# A nanobody against a Lactobacillaceae NAD(P)-binding domain-containing protein

Target sequence: MKVFVIGAHGQVGQQLVQSLLAQGDTVTGGYRDPATQAPAAAPRLISTKLDLDDTIGQMASLFTGQDAVAFAAGSRGKALLRVDLDGAIKAERAAEQAGVQRFVMLSALNAEQPGQWPAALYDYYIAKYYADEWLKRNTQLNYVIVQPGALTNDAGTGKVTLTPAGTAAIPRADVAAAIAAVLHSSLQRTTIKLASGPDLISDVIK

Starting nanobody, numbered sequentially along the chain: DVQLQESGGGLVQAGGSLRLSCAASGSLDDMYVVGWWRQAPGKEREFVARIMGDGSTRLADSVKGRFTISIDSAENTLALQMNRLKPEDTAVYYCFAYDGAEYWGQGTQVTVSS

A model of the two together, with the target as the first chain:
Amino acid sequence: MKVFVIGAHGQVGQQLVQSLLAQGDTVTGGYRDPATQAPAAAPRLISTKLDLDDTIGQMASLFTGQDAVAFAAGSRGKALLRVDLDGAIKAERAAEQAGVQRFVMLSALNAEQPGQWPAALYDYYIAKYYADEWLKRNTQLNYVIVQPGALTNDAGTGKVTLTPAGTAAIPRADVAAAIAAVLHSSLQRTTIKLASGPDLISDVIK
Amino acid sequence: DVQLQESGGGLVQAGGSLRLSCAASGSLDDMYVVGWWRQAPGKEREFVARIMGDGSTRLADSVKGRFTISIDSAENTLALQMNRLKPEDTAVYYCFAYDGAEYWGQGTQVTVSS
Repeated sequence: MKVFVIGAHGQVGQQLVQSLLAQGDTVTGGYRDPATQAPAAAPRLISTKLDLDDTIGQMASLFTGQDAVAFAAGSRGKALLRVDLDGAIKAERAAEQAGVQRFVMLSALNAEQPGQWPAALYDYYIAKYYADEWLKRNTQLNYVIVQPGALTNDAGTGKVTLTPAGTAAIPRADVAAAIAAVLHSSLQRTTIKLASGPDLISDVIK
Repeated sequence: DVQLQESGGGLVQAGGSLRLSCAASGSLDDMYVVGWWRQAPGKEREFVARIMGDGSTRLADSVKGRFTISIDSAENTLALQMNRLKPEDTAVYYCFAYDGAEYWGQGTQVTVSS
């Protein structure tokens, strides 16, 4: 599968690139500055410049010929409107314009439930919620929205739950592995909620 | 992993001032959110103040106009200037940072005597 990873330099994005390469995919990583951000050259890894301020047409040219797009980008709160919201929506629209049907969105747990949003992250959740809603309501993409709980830097376990309850957390490595599995799964036009749990990723995402 | 360490807590009379500091092992300028929470005995932890990655600040209504939050990029520290302290500001104050993962300090006690 040929996968374009948006936000390939991010903490989840870097691990997503590695997970996709490990399962035999051809990966194009999008980097704002490939000269400083791209990893060492590797078989089946292509690194290219992508700026989420670019036009929809410019992004669509980058996506042409890809089997899927995965959105793992974020601005670290520096540009929520331009990057996390508008950039995400432009990427969704660019995927449609390029004829790429498979789109995986890295979102946030319970983004569709504003009453559950942490007060300190309210603006971040606004961007995630409305980018998710555009994907669901204004595109015909074969999308999957992945909503992880709080991320950790622990080693991945390969085990998750799709029904998180109470305090929900998950290693970034397991989020990346789950997204890689989602891209190859039969899941269509749905949202999955994700946390550490007892189930093998291969058993619950197929 | 990012480690956070608070300092500057203590006992102060009502109307007084304190400055809390939080040292971080990772760059605070790379965080989505840095901020302060507090927990009074028998109460849930509550939001005090935060800075977003774009430099914008937000303070809880109960401290607005009295507290100021800032980052010292050169020393990689987060600060909370607390003025006109009231007995109801008595709590353990926690430094917080977020980059998709949550990082918490161990807390520093602030006690405001009447």

Nothing was measured here: all structures and effects on binding are computed predictions.

## CDR3 and the surface around target L121

Round 1 made two CDR3 changes, Y98->F and E102->D. Y98 had rested against target L121, while E102 only grazed target L151. The calculation favored the pair, which became the working design. F98 reached both L121 and Y124 of the target, and D102 brushed A150 and L151. In CDR1, D30 and Y32 gained hydrogen bonds to target R76 and S75. Dropping the hydroxyl may have suited a nonpolar patch, though neither change was tried alone.

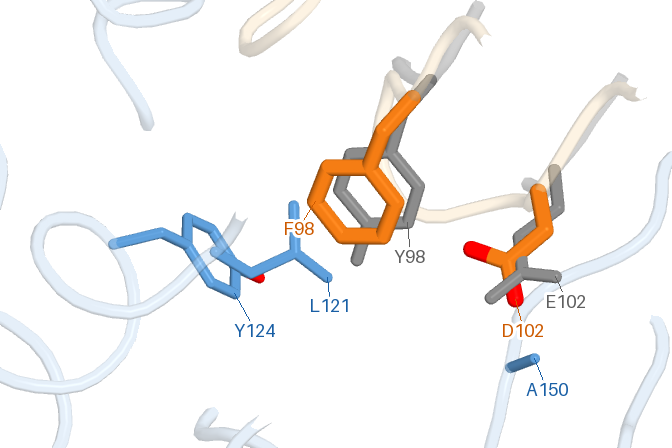
Y98->F and E102->D by target L121, Y124 and A150, with old side chains gray, new ones orange and target residues blue. These views use one predicted model apiece and draw its polar contacts as dashes; only those that persist from model to model count as bonds in the text.

Round 2 combined V33->A in CDR1 with D102->Y. V33 had leaned on target L121, and D102 had scarcely met the target. The variant scored far above the working design and replaced it. A33 kept only slight contact, but Y102 lay against target L121 and A150, and binder F96 met target A120. An aromatic ring plausibly covered this surface better than a carboxylate, although the alanine may have contributed.

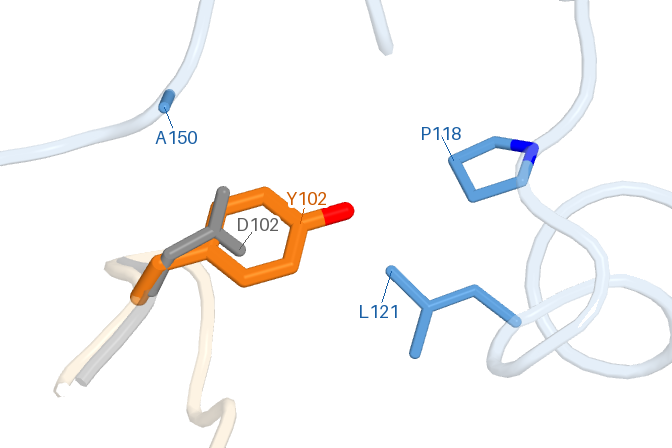
D102->Y beside target P118, L121 and A150.

Round 3 tried R50->K in CDR2 with Y102->I. R50 had contacted target A120, hydrogen-bonded to its backbone and formed a salt bridge with target D123; Y102 had covered L121 and A150. The pair was strongly disfavored, and no reliable pose emerged. Lysine keeps the charge but lacks arginine's broad hydrogen-bonding group, and isoleucine is shorter than tyrosine. Either could have mattered.

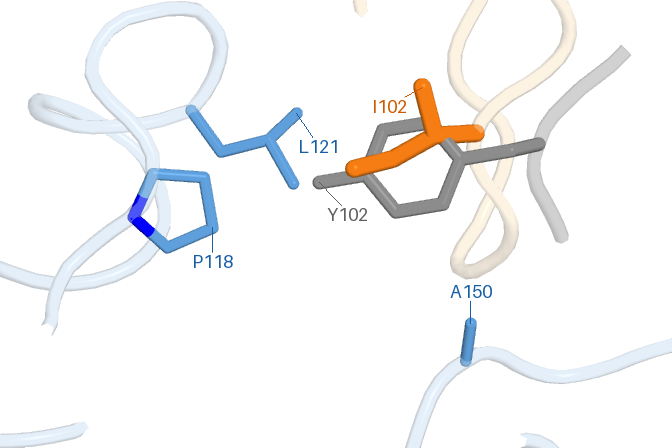
Y102->I beside target P118, L121 and A150.

## CDR3 at target L151 and R172, and the neighboring binder loops

Round 4 made the single change G100->K. The glycine had formed a backbone-to-backbone hydrogen bond with L151, in a target strand. Lysine scored far below it, and the complex could not be placed with confidence. So close an approach may leave no room for a long side chain, or may need glycine's flexibility.

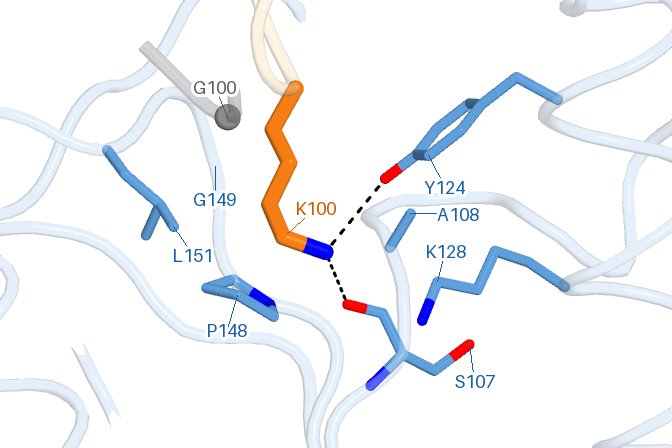
G100->K with target Y124, K128, G149 and L151.

Round 5 paired Y32->Q with D99->I. Y32 had nestled among target G74, R76, G77, L80 and Y124, hydrogen-bonding to D84 and the backbone of S75 and R76. D99 had hydrogen-bonded to target Q11 and held R172 through a salt bridge and a backbone hydrogen bond. The calculation heavily disfavored the variant and left its pose uncertain. Isoleucine cannot form that salt bridge, and glutamine offers less nonpolar surface than tyrosine.

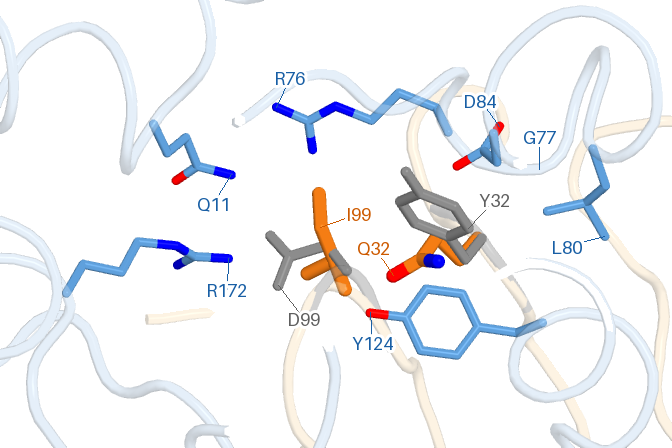
Y32->Q and D99->I laid onto the earlier pose, near target Q11, R76, Y124 and R172.

Round 6 brought Y32->R and G53->Y, replacing that same tyrosine and a CDR2 glycine that skimmed target R76, G77 and K78. The result fell far below the working design, without a dependable pose. Arginine may have been repelled by this positive loop, or the new ring may have crowded it.

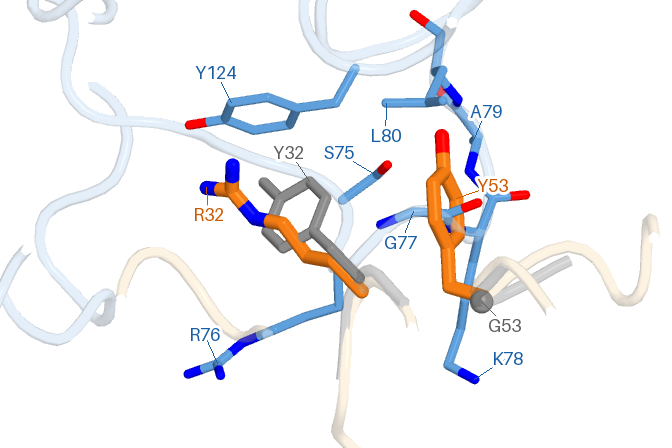
Y32->R and G53->Y laid onto the earlier pose, near target R76, G77, K78 and Y124.

Round 7 joined R58->S in CDR2 to G100->K. R58 had just reached target A119, and G100 had bonded to target L151. This was strongly disfavored, with no clear placement. Since the lysine had done as much alone, little could be learned about serine.

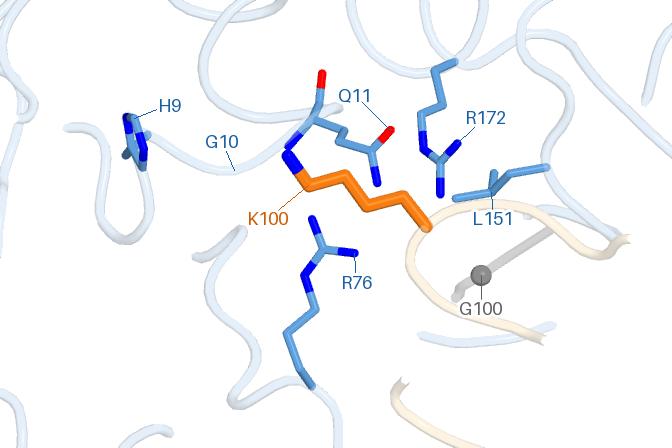
G100->K laid onto the earlier pose, near target Q11, L151 and R172.

Round 8 combined G100->K with M52->V, at a CDR2 methionine lightly touching target L80 and A120. It scored far below the working design and gave no trustworthy pose. The lysine again masked any effect of its partner.

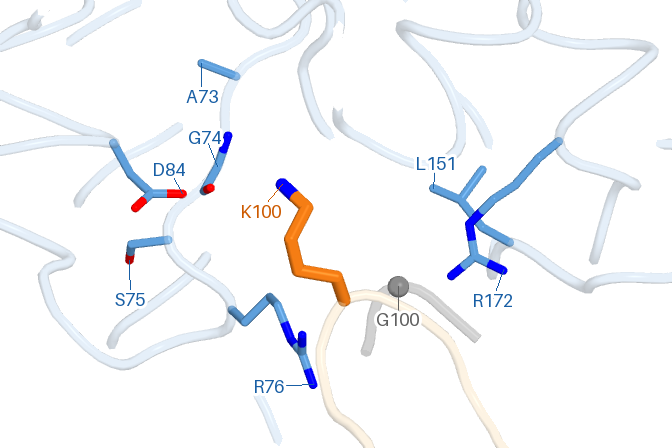
G100->K with target R76, D84, L151 and R172.

Round 9 changed CDR1 with D29->N and Y32->R. D29 had made a backbone hydrogen bond with target K78, and Y32 had sat between target R76 and Y124. The calculation came down heavily against the pair, leaving the pose unresolved. Both changes made the binder more positive beside a positive loop, a possible cause.

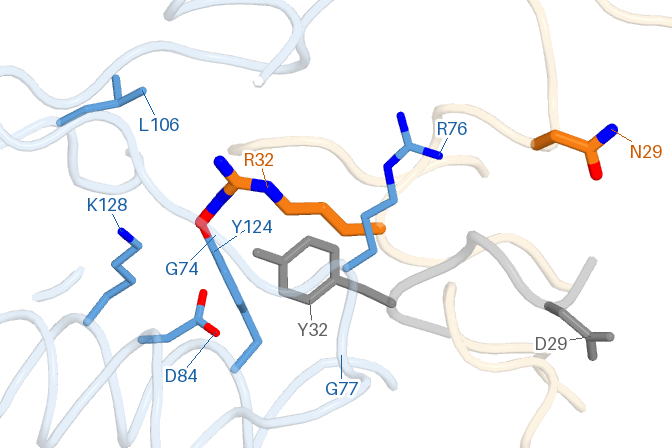
Y32->R and D29->N with target R76, D84 and Y124.

Round 10 introduced D99->Y and G100->W, at the residues holding target Q11, R172 and L151. The variant scored far lower and had no credible pose. The salt bridge was no longer possible, and two large rings probably crowded the backbone contact.

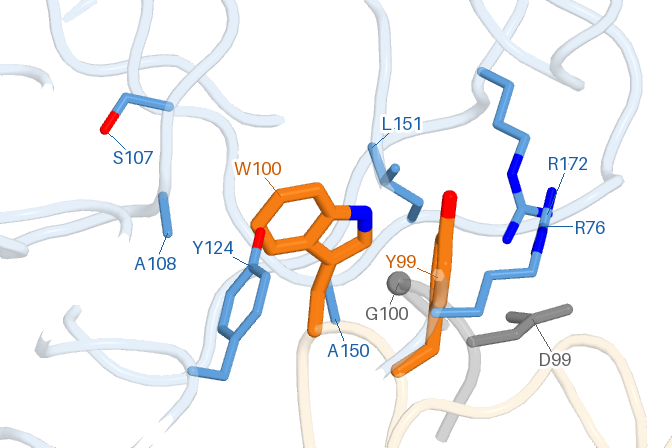
G100->W and D99->Y with target A150, L151 and R172.

Round 11 tried D29->E and M31->W in CDR1. D29 had bonded to target K78, while M31 had hardly touched target R76. The pair was strongly disfavored, its placement uncertain. The old contacts did not explain so large an effect.

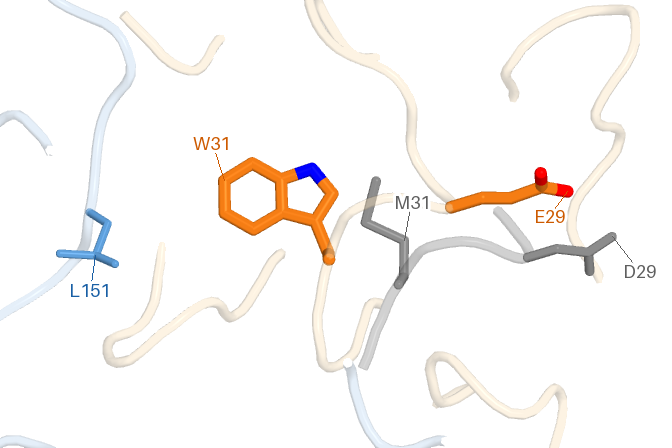
M31->W and D29->E with target L151.

## CDR1 between target R76 and Y124

Round 12 made Y32->I alone, replacing the tyrosine that reached target L80 and hydrogen-bonded to D84, S75 and R76. Isoleucine scored far above it and entered the working design. I32 kept only the packing against target R76 and Y124, so fewer contacts accompanied a better prediction. A compact nonpolar side chain may have fitted without burying polar groups, which would also be consistent with the glutamine and arginine results.

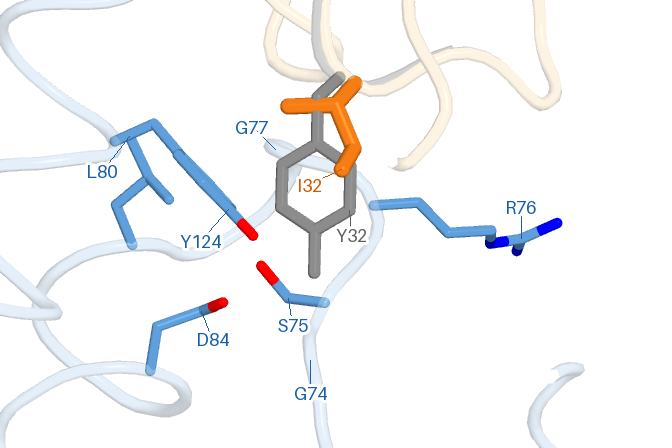
Y32->I among target R76, L80, D84 and Y124.

## The binder loops around target G77 and Y124

Round 13 combined F96->M and F98->M in CDR3. F96 had lain against target A120, and F98 against L121 and Y124. The calculation strongly disfavored the pair and found no convincing pose. Methionine is also nonpolar, so the rigid, flat shape of one or both rings probably mattered.

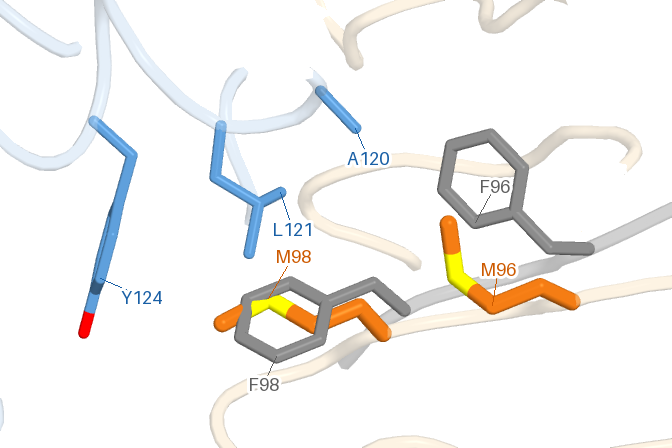
F96->M and F98->M by target A120, L121 and Y124.

Round 14 paired G53->S with Y102->V. G53 now made a backbone hydrogen bond with target K78, and Y102 still covered target L121 and A150. The variant scored far below the working design. S53 hydrogen-bonded to the backbone of target R76, G77 and K78, but V102 merely brushed A150 and L151. Binder D54 and D99 lost their hydrogen bonds to target G77 and Q11. These losses apparently outweighed the serine's new bonds.

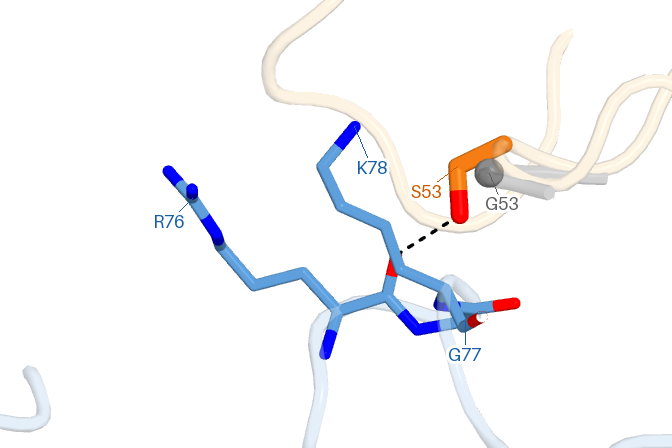
G53->S beside target R76, G77 and K78.

Round 15 changed CDR2 with M52->H and D54->E. M52 had grazed target G77, L80, A120 and Y124; D54 had rested on K78 and bonded backbone to backbone with G77. The pair was heavily disfavored. H52 contacted target D123, while E54 kept the old contacts but brought its negative charge near D123. Repulsion was a plausible cause, though the histidine could have shared the blame.

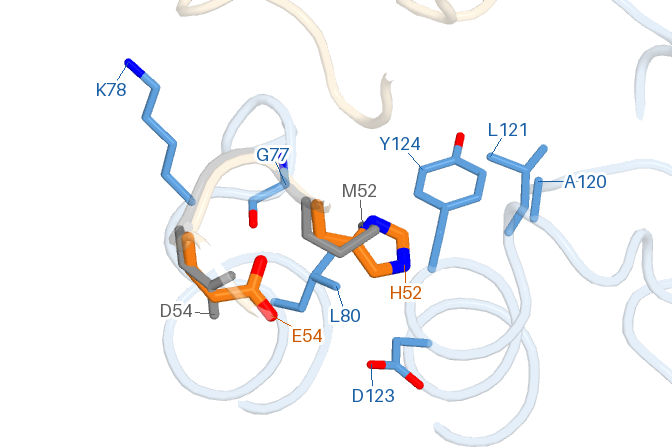
M52->H and D54->E near target G77, K78 and D123.

Round 16 tried I32->D and Y102->Q. I32 had packed against target R76 and Y124, and Y102 against L121 and A150. This scored far lower, with no reliable pose. Both changes put polar groups where nonpolar packing had been, which likely cost the fit.

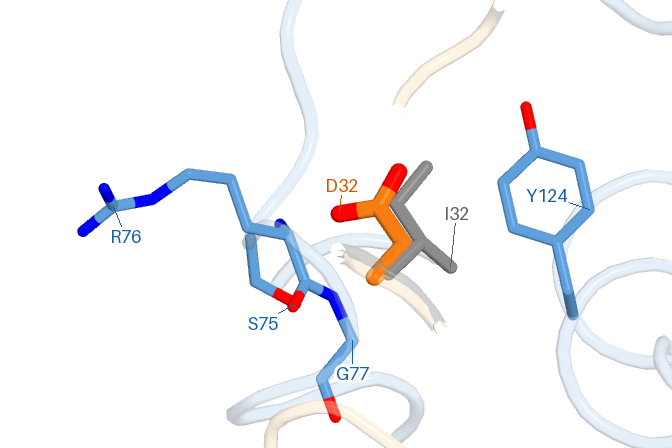
I32->D laid onto the earlier pose, near target R76 and Y124.

Round 17 combined I32->D with F98->Y, at two residues that both contacted target Y124. The calculation disfavored the variant. D32 kept target R76 and Y98 kept L121, but both lost Y124, suggesting that its ring prefers nonpolar neighbors. A pose survived here, so the aspartate alone probably did not explain its loss in round 16.

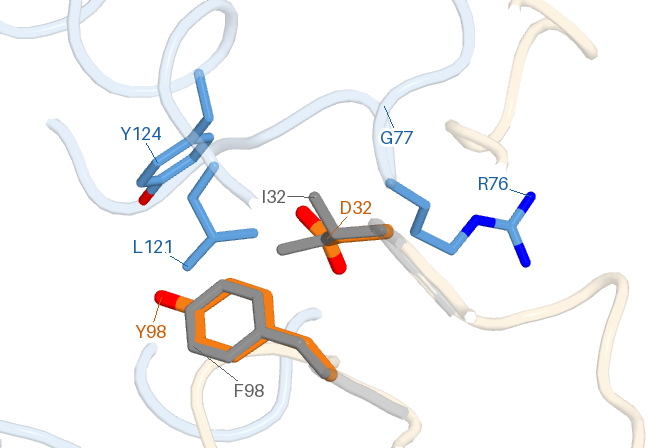
I32->D and F98->Y near target R76, L121 and Y124.

## The whole interface

The best design came from round 12 and carried Y32->I, V33->A, Y98->F and E102->Y. It scored far above the start, with a confidently predicted interface.

Final sequence: DVQLQESGGGLVQAGGSLRLSCAASGSLDDMIAVGWWRQAPGKEREFVARIMGDGSTRLADSVKGRFTISIDSAENTLALQMNRLKPEDTAVYYCFAFDGAYYWGQGTQVTVSS

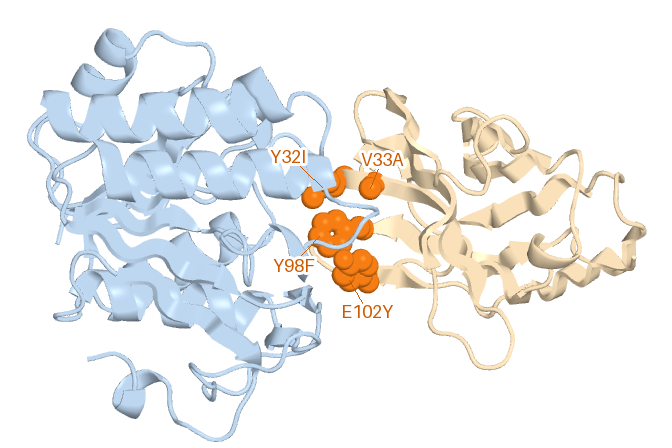
The final complex, with the target pale blue, the binder pale orange and side chains that differ from the start as orange spheres.

The predictions favored nonpolar cover for target A119, A120, L121, Y124 and A150, supplied by binder W37, F47, F96, F98 and Y102, with a compact I32 between target R76 and Y124. Around this patch they favored complementary charges: binder D30 with target R76, R50 with D123, and D99 with R172. They also favored glycine at binder position 100 against target L151, and kept G53 and D54 against the backbone of target G77 and K78.

The calculations disfavored lysine at binder position 100 and, more tentatively because the changes came in pairs, polar or charged residues at 32, loss of the rings at 96, 98 or 102, loss of the acid at 99, and a longer acid near target D123.